Client: The target is the inner membrane lipoprotein YiaD from Capnocytophaga ochracea.

Target sequence: MDRTYFKTGSDELTEGSEQQLKNIVAILKAYPKAAIRLGGYTDNTGSVEGNKKLSERRANSVLNKLVALGANKAQLSAQGYGAEHPLCPANDTPECKAKNRRIDIRLTAK

Starting nanobody, numbered sequentially: QVQLQESGGGLVQPGGSLRLSCAASGLTDSIAYMGWFRQAPGKEREFVAMIARFVDLTDYADSVKGRFTISRDNGKNTVYLQMDSLKPEDTAVYYCAAIRLYIDASGQFVRHPSWGQGTQVTVSS

Co-folded model of the target and the binder:
């Protein structure tokens, strides 16, 4: 598995992450019926409403970068789910909370 | 909860063929690929092949290209690995995988597999 890394400034991606986004754009161009739904998630810290807004902003940031790299916006969607559907349901340790803070990439057909 | 059940393993002579099957249940929209990995004794689990769930996109390890073919059965959530021209070095436990994609908190792309229990393939004279 490749490892990539956000730099300081929250919405910047590392070079490895940018290459993976370019690979996703290539898939979408090669498969016009494909779609990607981006789902943002948080840990259980904060309010329900605040977490949904934060996670949606983060999912939209990824969507916007895909468009900037050449993806057709019609093949993309983004939604924030806040603290719903945790990968680590205990939400107890910093490591567990970190697993829940993510953006799911759902490759589907439209 | 994703559940994966492999079948089709066995003992075969070099040059022979086997077809592995993986029946999946509990797949969610977040599972983007199905795939096969293998693990020989004393070695790390390694990628063999994967296929996207909703588009005709496949990928293979270099060591199996031209000999193995991954496919899926529309509507049955079943993935197959046709293994031809088998060699002793293909001997391993073969694991079916359901692969979730996400970007983690550090910005890393993650391919996160859920595993079946595995099926043994032994290539020996």
């Amino acid at each position: 598995m490749d490892r990539t890394y956000f730099k300081t400034g929250s919405d910047e991606l590392t070079e490895g992450s940018e290459q993976q986004l370019k690979n996703i754009v290539a898939i979408l161009k090669a498969y016009p019926k494909a779609a990607i739904r981006l789902g943002g998630y948080t840990d259980n810290t904060g309010s329900v409403e605040g977490n949904k807004k934060l996670s949606e902003r983060r999912a939209n940031s990824v969507l916007n970068k895909l468009v900037a790299l050449g993806a057709n916006k019609a093949q993309l969607s983004a939604q924030g789910y806040g603290a719903e559907h945790p990968l680590c349901p205990a939400n107890d340790t910093p490591e567990c909370k970190a697993k829940n803070r993510r953006i799911d990439i759902r490759l589907t057909a439209k | 909860q994703v559940q994966l059940q492999e079948s089709g393993g066995g003992l075969v002579q070099p040059g022979g063929s086997l077809r592995l099957s993986c029946a999946a249940s509990g797949l969610t929209d977040s599972i983007a690929y199905m795939g096969w990995f293998r693990q020989a004794p004393g070695k790390e689990r390694e990628f063999v092949a994967m296929i996207a769930r909703f588009v005709d996109l496949t990928d293979y390890a270099d060591s199996v290209k031209g000999r193995f073919t991954i496919s899926r059965d529309n509507g049955k959530n079943t993935v197959y690995l046709q293994m031809d021209s088998l060699k002793p070095e293909d001997t391993a436990v073969y694991y079916c995988a359901a692969i979730r994609l996400y970007i983690d908190a550090s910005g890393q792309f993650v391919r996160h597999p859920s595993w079946g229990q595995g099926t043994q393939v032994t290539v020996s004279s």

Consultant: All structures and binding outcomes here come from computation, not measurement.

Client: What does D56E+I103Q+Q108H do? Binder D56 hydrogen-bonds to target Y31. In CDR3, I103 rests against target V62 and I105, while Q108 contacts target R3 and pairs with T4's backbone.

Consultant: Predicted binding is much weaker. The binder shifts, E56 only grazes target Y31, and H108 moves to target T14. Q103 keeps a backbone bond but loses the hydrophobic contacts, one plausible cause among several.

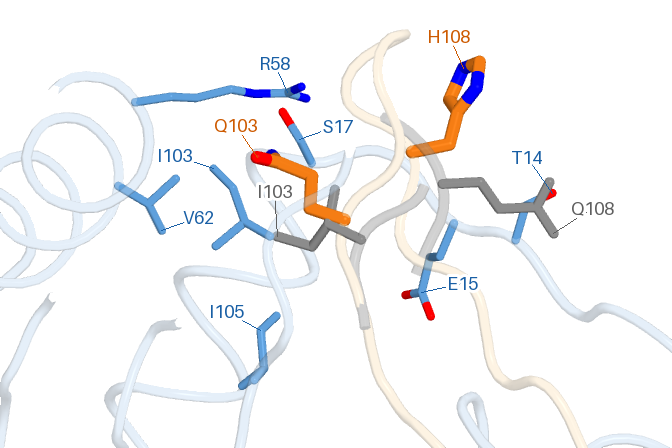
I103Q and Q108H near target T14, V62 and I105, with old side chains gray, new ones orange and target residues blue. Dashes in these pictures mark polar contacts in a single prediction; some don't hold up in repeat predictions, and the text doesn't count them.

Client: And S30V+R100G+S106D? Binder S30 brushes target D104 through R106, R100 forms a salt bridge with target D104, and S106 touches target Y5.

Consultant: The modelled interaction gets weaker. V30 gains contact with target D104 and R106, but G100 holds nothing steadily and D106 hardly reaches the target. The lost bridge may contribute, though it isn't tested alone.

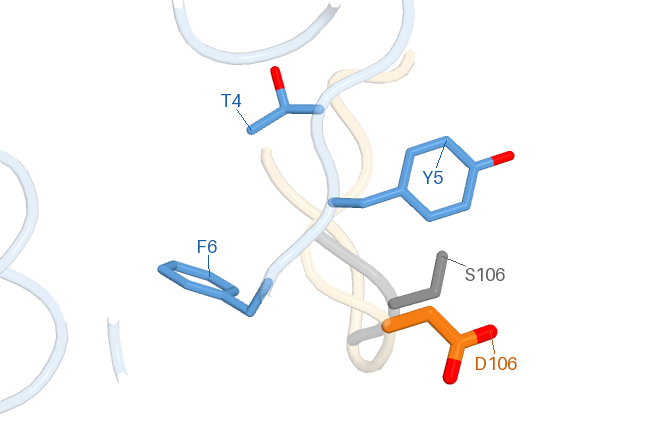
S106D beside target T4, Y5 and F6.

Client: What about Y102R? This CDR3 tyrosine lies against target L87, R102 and D104.

Consultant: Predicted binding is weaker. The arginine forms a salt bridge with target D104 but brings positive charge close to target R102. A neutral ring probably suits this mixed-charge surface better.

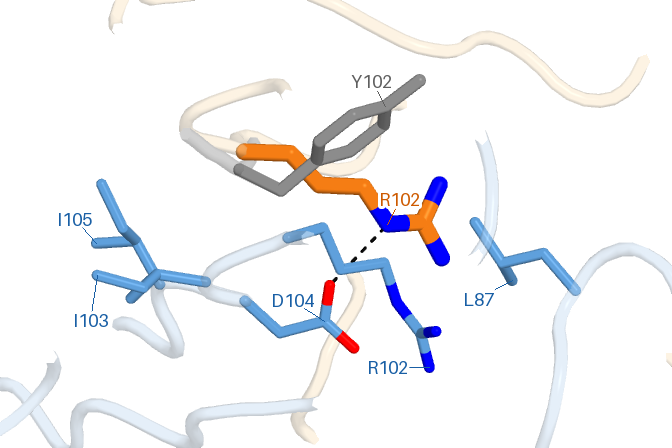
Y102R among target L87, R102 and D104.

Client: How does D29M fare? In CDR1, D29 makes a salt bridge with target R37.

Consultant: It weakens the modelled interaction. Methionine reaches target T108, which apparently does not make up for the lost charge pair.

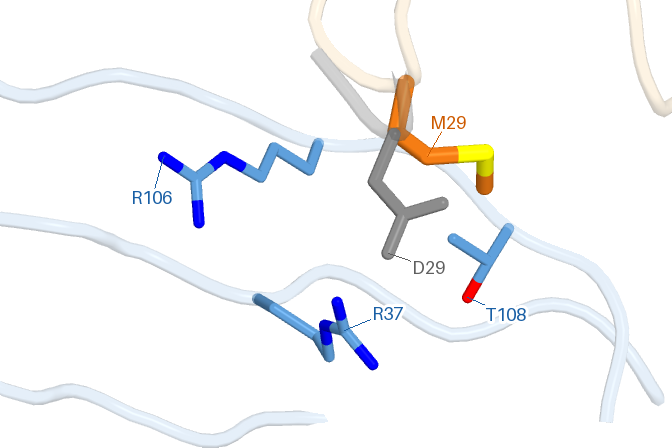
D29M near target R37, R106 and T108.

Client: And D29P, replacing that same partner of target R37?

Consultant: Predicted binding is weaker here too. The binder shifts, and proline settles against target R106. Two different uncharged replacements both fall short, suggesting that the bridge matters.

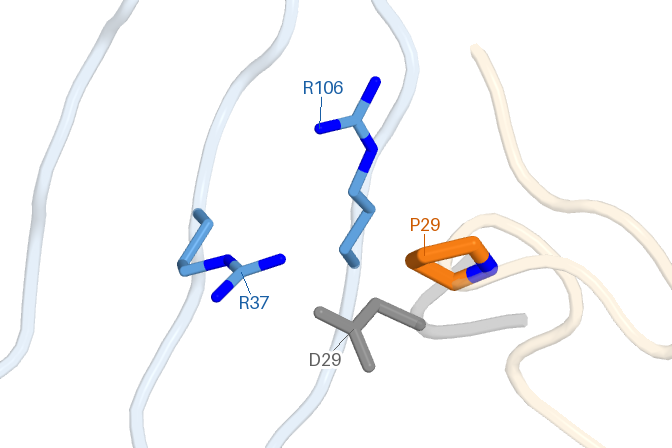
D29P near target R37 and R106.

Client: What happens with Y102D, at the ring touching target L87, R102 and D104?

Consultant: The modelled interaction gets much weaker, and no reliable binding arrangement emerges. I can only infer that aspartate offers too little surface to target L87 and may repel target D104.

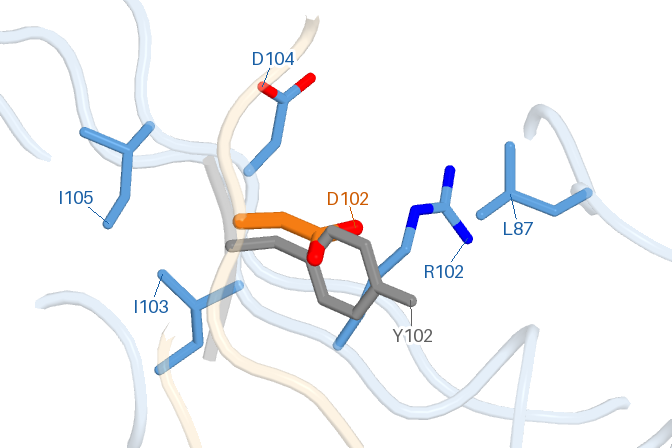
Y102D with target L87, R102 and D104.

Client: Consider S30N+F54T+I103T. Binder S30 skims target D104, F54 in CDR2 leans on target T108, and I103 contacts target V62 and I105.

Consultant: Predicted binding is far weaker. N30 touches target D104, and T54 and T103 add hydrogen bonds to the target backbone. Yet position 103 again loses its hydrophobic contacts, and binder R111 releases target Q20. Both polar replacements at 103 come with large losses, although neither is isolated.

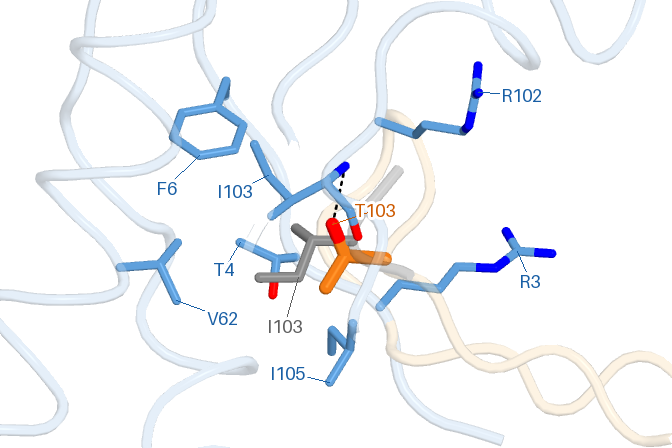
I103T near target V62, I103 and I105.

Client: What of L101G? This CDR3 leucine pairs backbone to backbone with target I105.

Consultant: The modelled interaction becomes much weaker. That bond survives, but the binder shifts and its R111 loses the hydrogen bond to target Q20. Glycine may make the pairing strand too flexible.

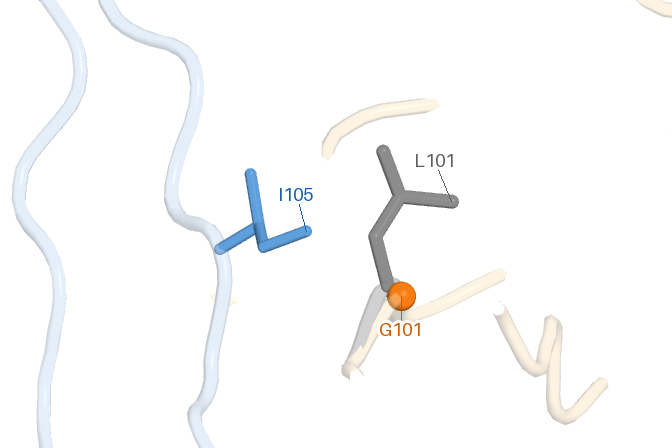
L101G beside target I105.

Client: And S30R+Y102H+S106E? Binder S30 grazes target D104, Y102 spans target L87, R102 and D104, and S106 meets target Y5.

Consultant: Predicted binding is weaker. In a shifted arrangement, R30 bridges to target D104 while binder R100 loses that bridge, and R30 sits near target arginines 102 and 106. H102 retains only target R102, and E106 has no stable partner. Charge crowding and reduced ring contact could both contribute.

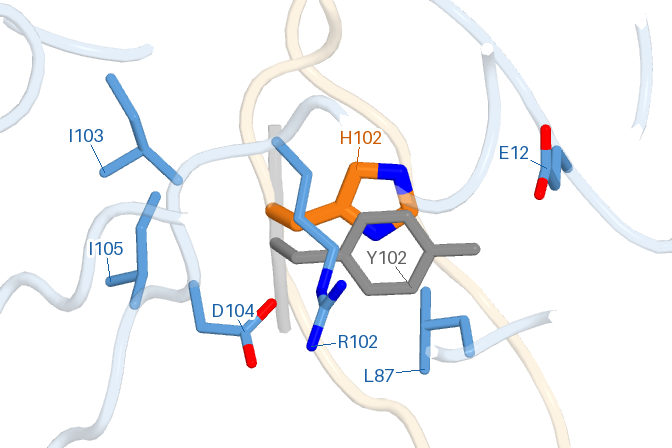
Y102H near target L87, R102 and D104.

Client: How about F109E? This CDR3 phenylalanine sits against target Q20, I24 and I105.

Consultant: Predicted binding is much weaker, with no dependable placement of the binder. Pressing a carboxylate against two isoleucines would likely cost both hydration and hydrophobic contact.

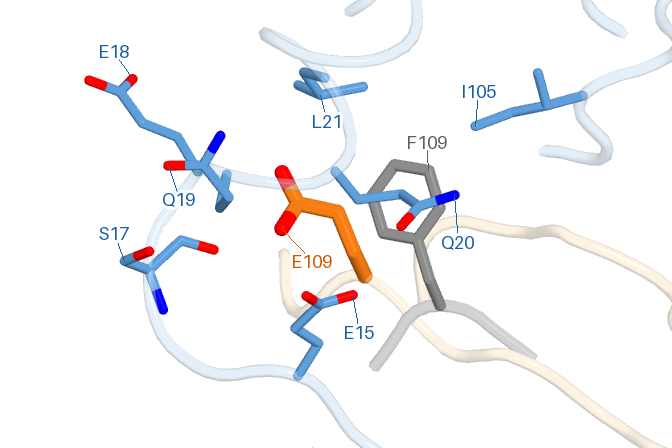
F109E near target Q20, L21 and I105.

Client: What does L57K do? This CDR2 leucine contacts target I27 and Y31.

Consultant: The modelled interaction gets stronger, so this mutant becomes the template. Lysine touches the same two residues, so the contacts don't explain the gain. Its carbon chain may preserve the packing while its charged tip stays in water.

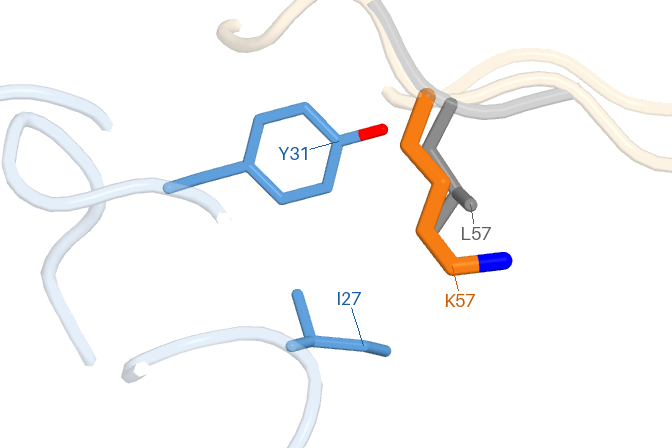
L57K beside target I27 and Y31.

Client: On that template, what about V55L+D56Y+F109R? Binder V55 touches target Y31 and A34, D56 bonds to Y31, and F109 contacts target S17, Q20, I24 and I105.

Consultant: Predicted binding is far weaker. The binder shifts, L55 reaches target I27 and L107, and Y56 keeps the bond, but binder K57 loses both partners. R109 retains only target I105. This fits a dislike of charge at 109, though the CDR2 mutations may also cost.

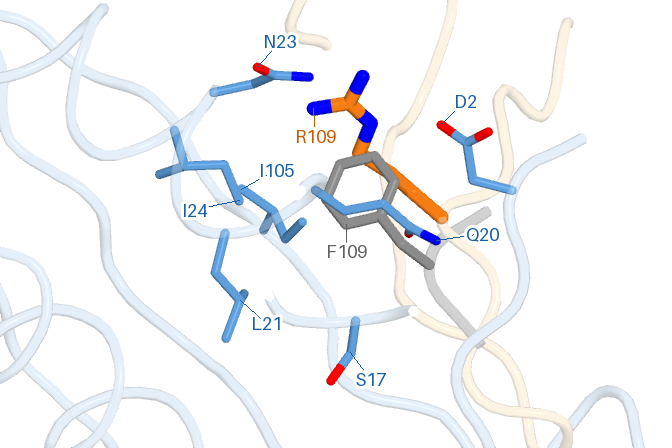
F109R among target S17, Q20, I24 and I105.

Client: And S30R+D56G+K57R? Binder S30 lightly touches target D104 and R106, D56 bonds to target Y31, and K57 lies along target I27 and Y31.

Consultant: The modelled interaction gets much weaker, and the binder docks differently. R30 bridges to target D104 but sits against the like-charged R106, while neither G56 nor R57 keeps a steady contact. Losing this CDR2 anchor is a possible cause.

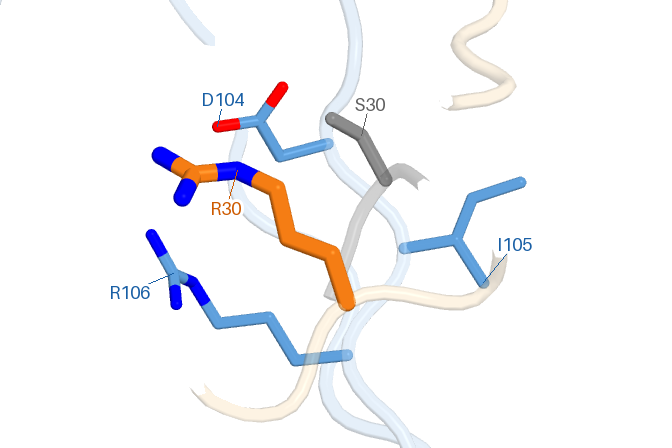
S30R near target D104, I105 and R106, with the old binder overlaid on the new pose.

Client: What comes of F54G+V55I+K57L? Binder F54 covers target T108 and A109, V55 meets target Y31 and A34, and K57 touches target I27 and Y31.

Consultant: Predicted binding is about the same, so the template stays. With the binder shifted, G54 scarcely touches target A109, I55 adds target L107, and L57 keeps both partners. Gains and losses may cancel.

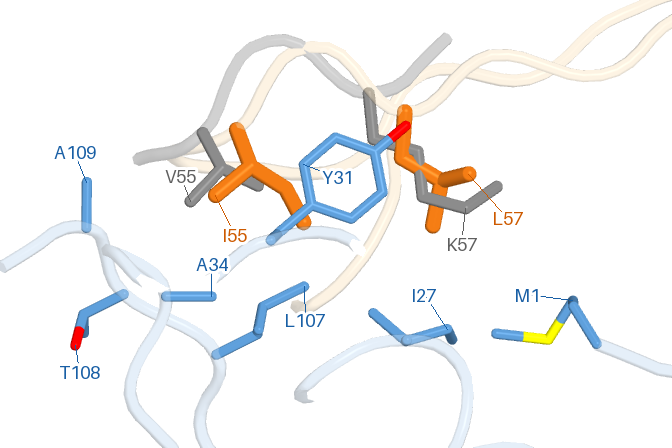
V55I and K57L near target I27, Y31, A34 and L107.

Client: How does A105D fare? Binder A105 pairs with the backbone of target R101.

Consultant: The modelled interaction is essentially unchanged, and the mutation is not kept. Aspartate preserves that bond and adds a salt bridge to target R101, but the binder shifts and its K57 leaves target Y31, perhaps offsetting the bridge.

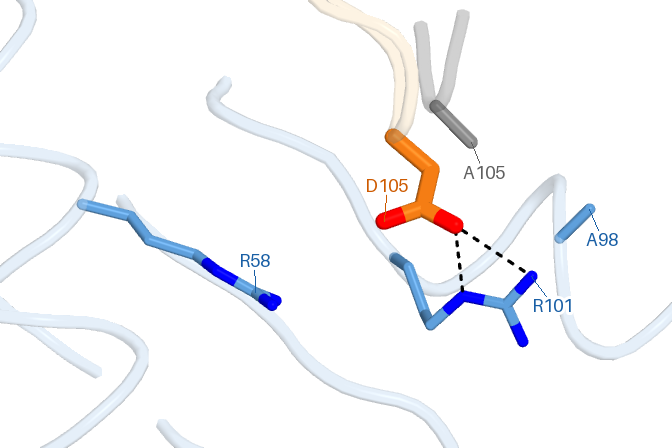
A105D near target R58, A98 and R101.

Client: And F54H alone, at the ring on target T108 and A109?

Consultant: Predicted binding hardly changes, leaving the template as it is. After a shift, histidine touches only target T108, and binder F109 loses its packing against target S17. This site seems to tolerate a smaller, more polar ring.

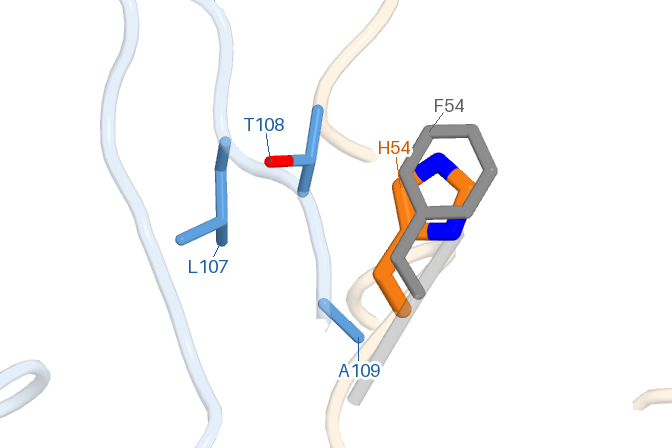
F54H beside target L107, T108 and A109.

Client: What about F54H+D56P+Q108K? Binder F54 contacts target T108 and A109, D56 bonds to target Y31, and Q108 now only skims target S17.

Consultant: Predicted binding is stronger, and this mutant becomes the template. H54 rests on target T108, and K108 still only skims target S17. P56 keeps the backbone hydrogen bond and also packs against target Y31, possibly stiffening the loop. Since F54H alone changes little, the gain may come from D56P, Q108K or the combination.

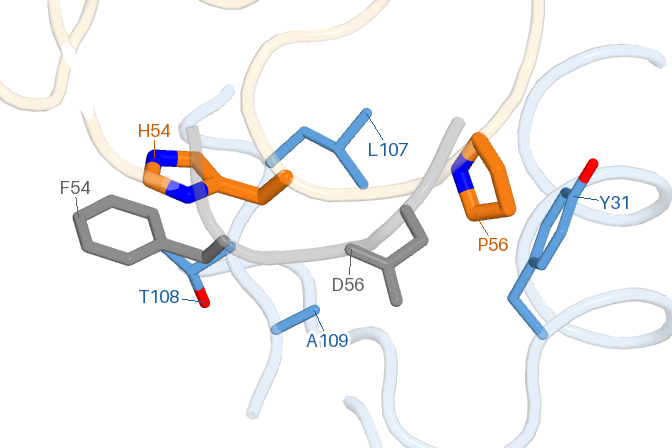
F54H and D56P near target Y31, T108 and A109.

Client: Which design is best overall, and what does this target want?

Consultant: The best is F54H+D56P+L57K+Q108K, with a confidently modelled interface and much stronger predicted binding than the start.

Its sequence is: QVQLQESGGGLVQPGGSLRLSCAASGLTDSIAYMGWFRQAPGKEREFVAMIARHVPKTDYADSVKGRFTISRDNGKNTVYLQMDSLKPEDTAVYYCAAIRLYIDASGKFVRHPSWGQGTQVTVSS

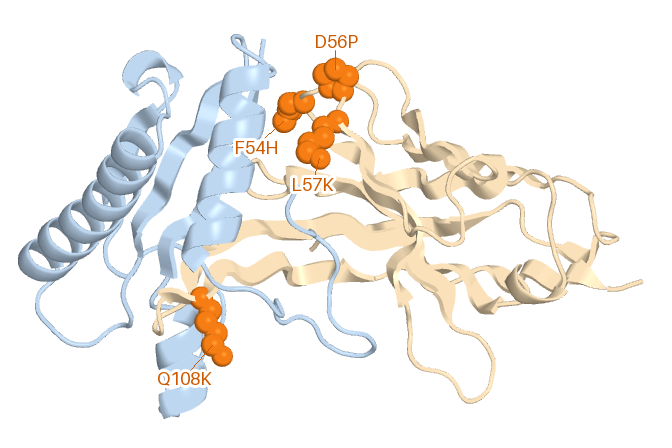
The final complex, with the target pale blue, the binder pale orange and side chains that differ from the start as orange spheres.

Consultant: The predictions favor a CDR3 whose residues 101, 103 and 105 pair with the backbone of target I105, I103 and R101. On the binder, they favor leucine over glycine at 101, tyrosine at 102 against target L87 and R102, and phenylalanine at 109 against target Q20 and I105. A hydrophobic side chain at 103 also looks preferable, though that evidence comes from combined mutations.

In CDR1, they favor aspartate at 29 facing target R37. In CDR2, they favor close contact around target I27, Y31 and A34, supplied by binder V55, P56 and K57, while position 54 is more tolerant.

They argue against charge at binder positions 102 and 109, glycine at 101 and loss of the acid at 29. Added salt bridges bring no predicted gain in these mutants, so they are a poor reason to give up existing packing.